Our target is a zinc-binding protein from the bacterial phylum Pseudomonadota. The site we are looking at is made of loops and neighbouring stretches of helix, and a minibinder of 92 residues lies against it with its second and third helices.

Here is the target: MPKAGTTSLPLVYACSGCSSVAQLANTFAVRLDRSGMAEMSCISGVGGGVAALTRVARSGRPILALDGCPLACVKACLASTGVEPGQHLVLNRLGATKRQHGECSEAEAGAAWQAVMSALSAIKDASPQPADKPAALAESDKLRQSSLE

And here is the starting binder: NNHLSLREQFRLYSREFFSHHALMRRRASRMPLSSANRREAEEYFSEMRTLFDKKAREVDVSSEKSIREFREYVENQRETFEDFLEYLRRQQ

Folding the sequences together gives this model.
């Protein structure tokens, strides 16, 4: 395992199609990024094979993938680089209605957001524990703390 | 369907959901899926039925707006069932 003297946030990728659920996924990714809970990276660059962005996707950082509809295009883009997300959500499966020319309701968005927060927590908790940890890593282990039970 | 009452429209759109849900579930069951993908498909169709039941209970059959929104939901769900089958094909 690389030496961890710093924190890295989970990555979040979201679809950006025109439907209500795709736009909700994007809104959630931006919210996570702006609140400091994850770092949003560019799914278009991953899908297009842009080296700098595929390198980020392949970095080993935990990934939350947010798709709007069951086609799961974000998951497919990540898979094209050999990457599996730690958590994958499809907002339509969580009760948000796909509308080509409309928005998700506040109730739909609220329920989906709760699932996003649960998935983010699960990503942080799912890290394998190192078999050995020097005392000098204690500060960085604090930031891996999300593996609590 | 100017000739149907709002309550009759609710029943019509519900029947359309059940018919399409059953058709797509049957199509998925005939696909050569791994055990993991079969379990995901069963979960998906169960989840979609549960969401439909909740949505249907919230419909106000005396409100044209509520019925119009319900029709929109049912129509949009048809596409998402097909999207899910496309996803399953890709997983093979």
């Amino acid at each position: 395992m690389p030496k961890a003297g710093t924190t890295s946030l989970p990555l979040v990728y979201a679809c950006s199609g025109c439907s209500s659920v795709a736009q909700l996924a994007n809104t959630f990714a931006v919210r996570l990024d702006r609140s400091g809970m994850a770092e949003m990276s560019c799914i278009s660059g991953v899908g297009g094979g842009v080296a700098a962005l595929t390198r980020v996707a392949r970095s080993g950082r935990p990934i939350l993938a947010l798709d709007g509809c069951p086609l799961a295009c974000v998951k497919a883009c990540l898979a094209s680089t050999g990457v599996e997300p730690g958590q994958h959500l499809v907002l339509n499966r969580l009760g948000a209605t796909k509308r080509q020319h409309g928005e998700c309701s506040e109730a739909e968005a609220g329920a989906a957001w709760q699932a996003v927060m649960s998935a983010l927590s699960a990503i942080k908790d799912a890290s394998p524990q190192p078999a050995d940890k020097p005392a000098a890593l204690a500060e960085s282990d604090k930031l891996r703390q999300s593996s609590l039970e | 369907n100017n000739h149907l009452s709002l309550r009759e429209q609710f029943r019509l759109y519900s029947r359309e959901f059940f018919s399409h849900h059953a058709l797509m579930r049957r199509r998925a069951s005939r696909m050569p899926l791994s055990s993991a993908n079969r379990r995901e498909a069963e979960e998906y169709f169960s989840e979609m039925r549960t969401l439909f039941d909740k949505k249907a209970r919230e419909v106000d059959v005396s409100s044209e707006k509520s019925i119009r929104e319900f029709r929109e939901y049912v129509e949009n769900q048809r596409e998402t069932f097909e999207d899910f089958l496309e996803y399953l094909r890709r997983q093979q």

All the structures and binding effects I describe are computed, and none is measured.

At the outset, the binder's helix 2 gathers around target R93, while helix 3 runs past target P70, L71 and A72 and the loop carrying K98 and R99. Each candidate is made from the best design so far, which I call the reference, and compared with it.

We begin with D83->E in helix 3. Binder D83 rests against target P70 and L71 and forms a salt bridge with K98. This change is predicted to make the binder bind better. E83 keeps those contacts and also reaches target C69, while over in helix 2, binder K55 gains a salt bridge with target E108. The extra methylene probably lets the side chain cover more of the loop while still presenting its charge to the lysine. We carry E83 forward in the new reference.

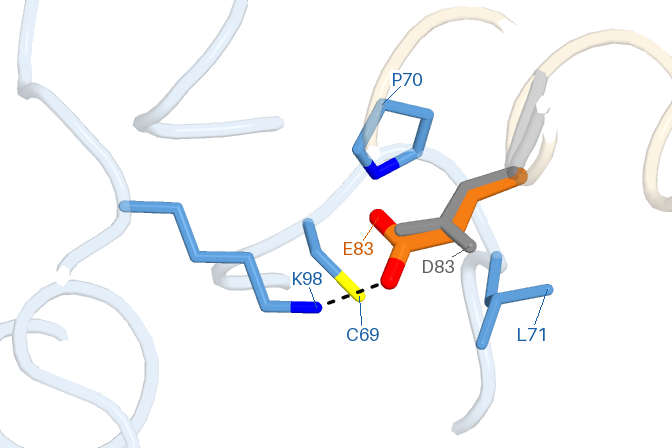
D83->E beside target C69, P70, L71 and K98, with the old binder laid onto the new pose, the old side chain gray, the new one orange and target residues blue. Dashes in these pictures mark polar contacts in a single prediction; the text counts only contacts that most of the models share.

Next is Q77->L, also in helix 3, where the glutamine only grazes target N92. Predicted affinity decreases relative to the reference. The leucine finds no lasting partner, and binder M48 loses its packing against target R93. An amide can hydrogen-bond to asparagine, as Q77 does in the starting model, so a polar side chain may suit this spot better. We keep Q77.

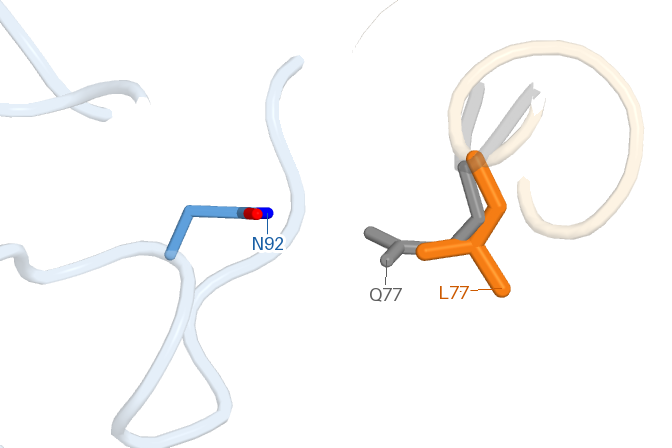
Q77->L near target N92.

Now take S46->N + E79->R. Binder S46, in helix 2, has no regular contact with the target, while E79, in helix 3, pairs with target K98. The bottom line is poorer predicted binding. Neither new residue engages the target, although binder E83 now packs against K98. Replacing an acid with a base beside a lysine is the likelier culprit, but the changes come together, so we cannot be sure. The reference stands.

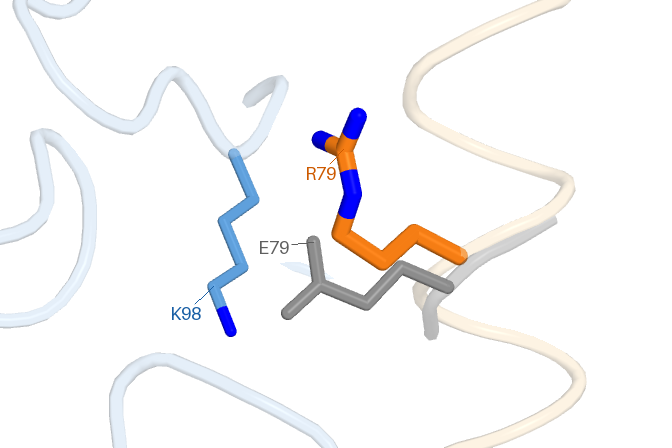
E79->R near target K98.

What about Y44->E? This helix 2 tyrosine lies against target R93. The change severely compromises predicted affinity, and the binder can no longer be placed reliably on the target. You might expect an acid to suit an arginine, but binder E40 and E47 already supply that charge. The ring probably provides a broad surface for the arginine to lie on, which glutamate cannot replace. Y44 stays.

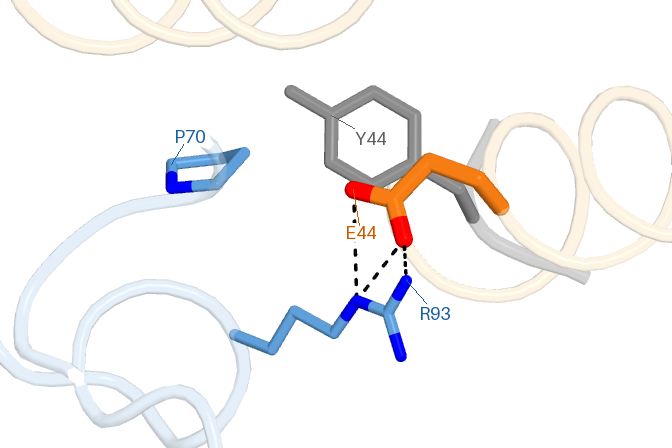
Y44->E with target P70 and R93.

Far along helix 3, we try R90->Y. The binder's arginine hydrogen-bonds to the backbone of target L71. This variant is expected to bind worse. Yet the tyrosine bonds to the backbone of both L71 and A72 and packs against target A76, so the contacts do not explain the loss. Perhaps a flexible, positively charged donor suits these backbone groups better. We retain the arginine.

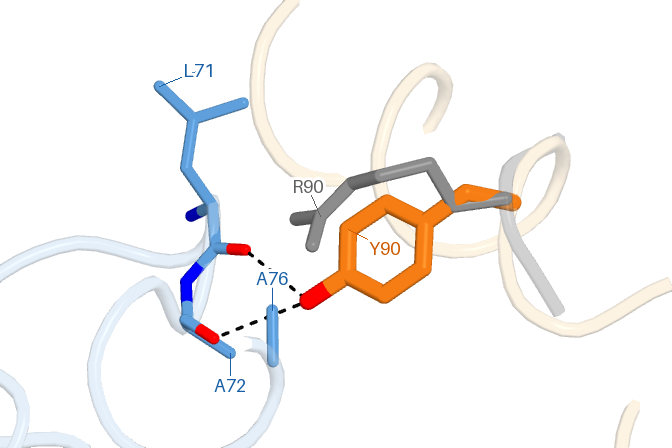
R90->Y beside target L71, A72 and A76.

Back in helix 2, consider Y44->R + S46->N, replacing the ring that meets target R93 and a serine with no settled partner. Modelled binding deteriorates sharply against the reference. No trustworthy arrangement of the complex emerges. Repulsion between arginines could contribute, as could N46, but both an acid and a base at position 44 now accompany large losses, which points to the missing ring. Neither change is kept.

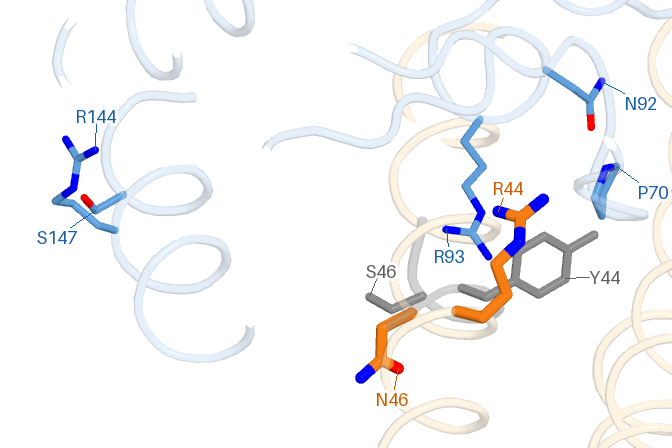
Y44->R + S46->N with target P70, N92, R93, R144 and S147.

Then comes Y87->L + R90->I in helix 3. Binder Y87 sits against target A72 and hydrogen-bonds to K75, while R90 bonds to the backbone of L71. Together, these changes make the binder bind far worse in the prediction. Its position on the target becomes uncertain. Neither aliphatic side chain can form hydrogen bonds, so this end of the helix plausibly loses its anchoring, though we cannot divide the blame. We stay with the reference.

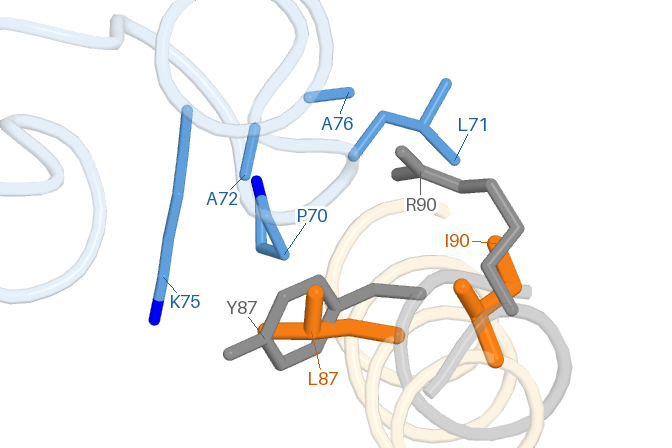
Y87->L + R90->I with target P70, L71, A72, K75 and A76.

Our next candidate is E43->Q + T80->G. Binder E43, in helix 2, makes no persistent contact, whereas T80, in helix 3, nestles among target P70, N92 and K98. Computed affinity falls. Q43 is also unengaged, G80 only brushes P70, and binder L51 slips off target L94. Glycine removes the packing side chain and tends to destabilize helices, making it the more plausible cause. We set the pair aside.

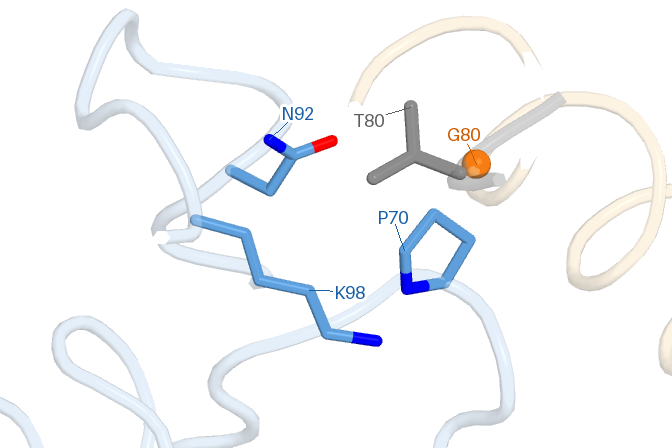
T80->G among target P70, N92 and K98.

Now E47->I, at a helix 2 glutamate that forms a salt bridge with target R93. The predicted verdict is poorer binding. Isoleucine still packs against the arginine, but the charge pairing is gone. Binder L51 also loses target L94, and binder E72 loses both its packing and its salt bridge with target R99. Nonpolar contact apparently cannot stand in for the acid here, and E47 stays.

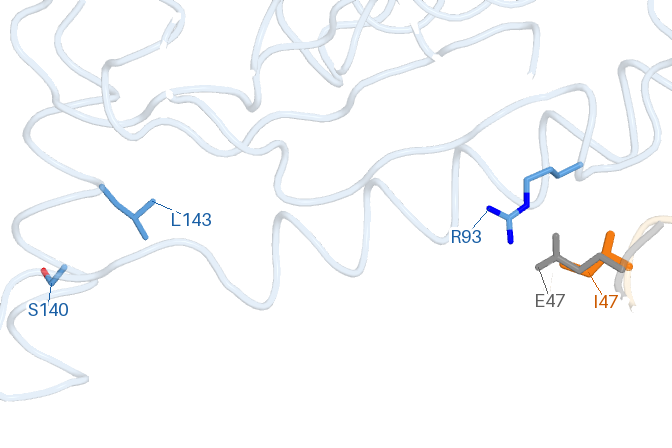
E47->I with target R93, S140 and L143.

With E40->P + R90->F, we change both helices. Binder E40 pairs with target R93, and R90 bonds to the L71 backbone. The combination heavily compromises expected affinity. Neither replacement holds a contact, although binder K55 gains a hydrogen bond to the backbone of target G95. Proline removes a charge and may distort helix 2, while phenylalanine has no hydrogen-bond donor, so either could matter. The reference is unchanged.

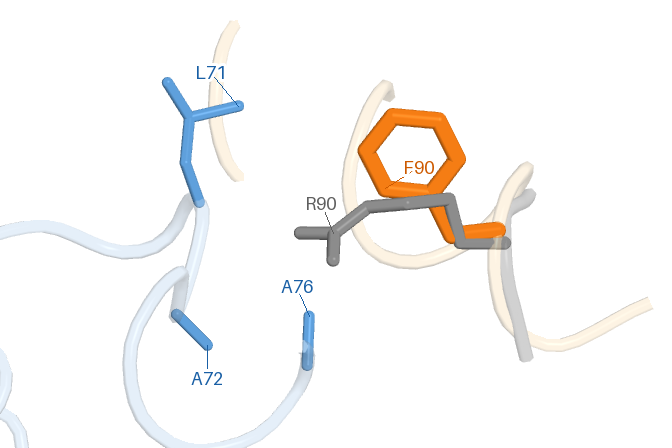
R90->F near target L71, A72 and A76.

Let's look at E83->I + E86->N in helix 3. Binder E83 covers target C69, P70 and L71 and pairs with K98, while E86 leans on L71. This variant is predicted to bind much worse. The model offers no dependable binding geometry. Losing the charge at position 83 is a reasonable suspect, though the short, polar asparagine may also be a poor neighbour for L71. We keep neither.

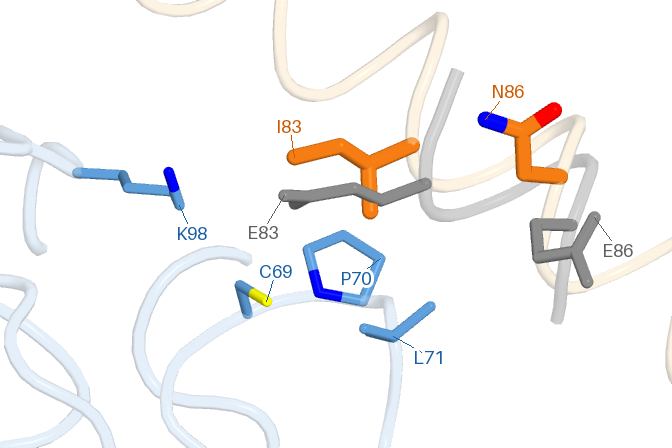
E83->I + E86->N with target C69, P70, L71 and K98.

Now pair the changes differently, as T80->M + E83->I. Both original binder residues touch target P70 and K98, with T80 also meeting N92, and E83 meeting C69 and L71. Predicted binding drops steeply. M80 keeps the threonine's partners, but I83 holds only P70 and L71, giving up C69 and the K98 salt bridge. Binder L51 and E72 also lose their packing on target L94 and R99, respectively. Suspicion again falls on the missing acid, though methionine's bulk could contribute. The reference holds.

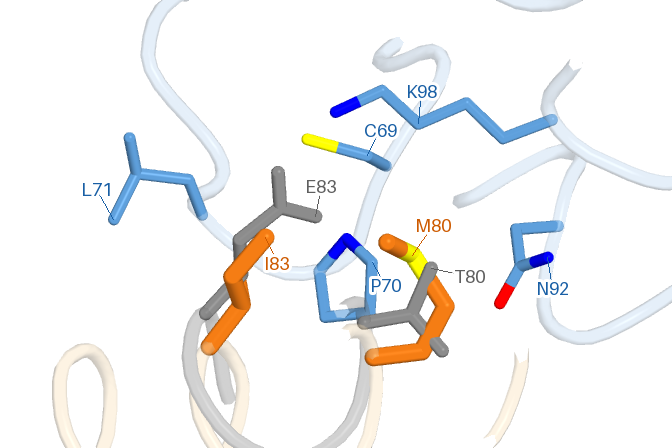
T80->M + E83->I with target C69, P70, L71, N92 and K98.

Here is E43->L + T80->S, changing the unengaged helix 2 glutamate and the threonine between target P70, N92 and K98. The binder is expected to bind worse. It shifts on the target, with L43 skimming R93 and L51 leaving L94. Binder S80 keeps P70 and hydrogen-bonds to N92, but no longer packs against K98. Threonine may simply fit best, although position 80 is never changed alone in these comparisons. We leave both positions as they are.

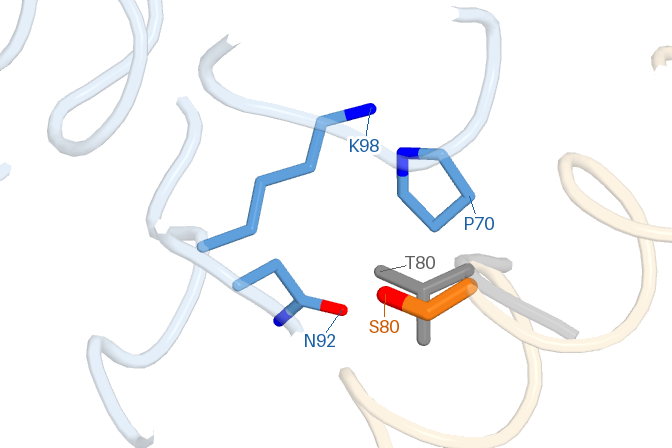
T80->S among target P70, N92 and K98.

Consider N76->S + E86->V, both in helix 3. Binder N76 packs against target K98 and hydrogen-bonds to its backbone, while E86 touches L71. Predicted affinity increases over the reference. S76 preserves the backbone bond without the packing, and V86 stays against L71. Binder R90 adds a bond to the backbone of target A72, while L51 loses L94, so that contact seems dispensable. Valine may be a better neighbour for leucine, and serine may let the helix settle, but neither earns the credit alone. Both enter the new reference.

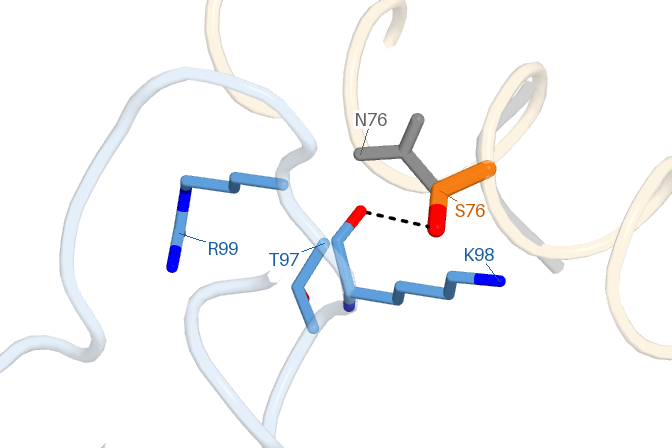
N76->S beside target T97, K98 and R99.

We turn to Y73->L + E83->R in helix 3. Binder Y73 has only a glancing contact with target T97, while E83 lies along C69, P70 and L71 and pairs with K98. The bottom line is far poorer predicted binding. The complex has no convincing placement. A positive charge facing K98 is the likely problem, consistent with the other candidates lacking an acid at 83, though L73 may contribute. We decline both changes.

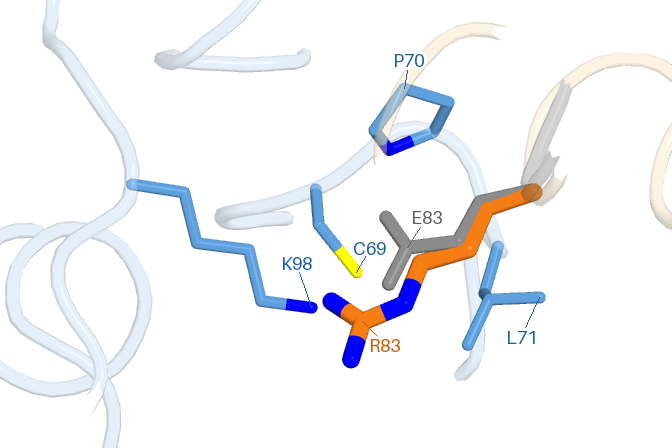
E83->R near target C69, P70, L71 and K98, with the variant laid onto the earlier design's pose.

The best design overall therefore carries N76->S + D83->E + E86->V. It is predicted to bind better than the start, with a confidently modelled interface.

Its sequence is: NNHLSLREQFRLYSREFFSHHALMRRRASRMPLSSANRREAEEYFSEMRTLFDKKAREVDVSSEKSIREFREYVESQRETFEEFLVYLRRQQ

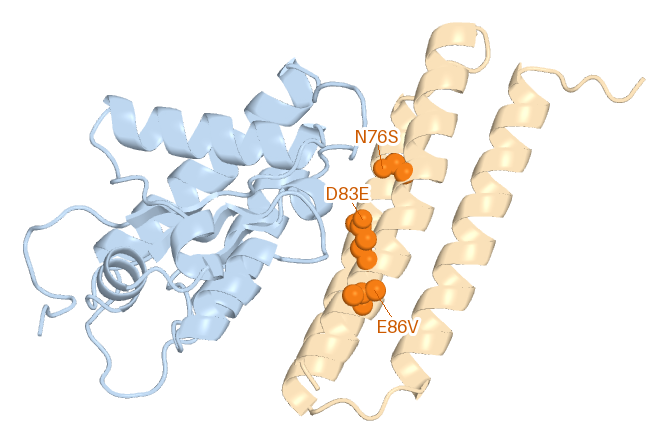
The whole final complex, with the target pale blue, the binder pale orange and side chains that differ from the start as orange spheres.

So what does this target want? The predictions favor acids facing its basic residues: binder E40 and E47 at target R93, E79 and E83 at K98, and E72 at R99. At position 83, they prefer glutamate's reach to aspartate's. They also favor an aromatic ring at binder 44 against R93, with M48 alongside.

Along helix 3, the favored arrangement has polar Q77 by target N92, compact T80 among P70, N92 and K98, and hydrogen-bonding Y87 and R90 at K75 and the backbone of L71 and A72. Small, polar S76 and nonpolar V86 are supported as a pair.

The predictions argue against putting positive charges opposite K98, trading the ring at 44 for a charge, shrinking or enlarging T80, and replacing salt bridges or hydrogen bonds with purely nonpolar side chains.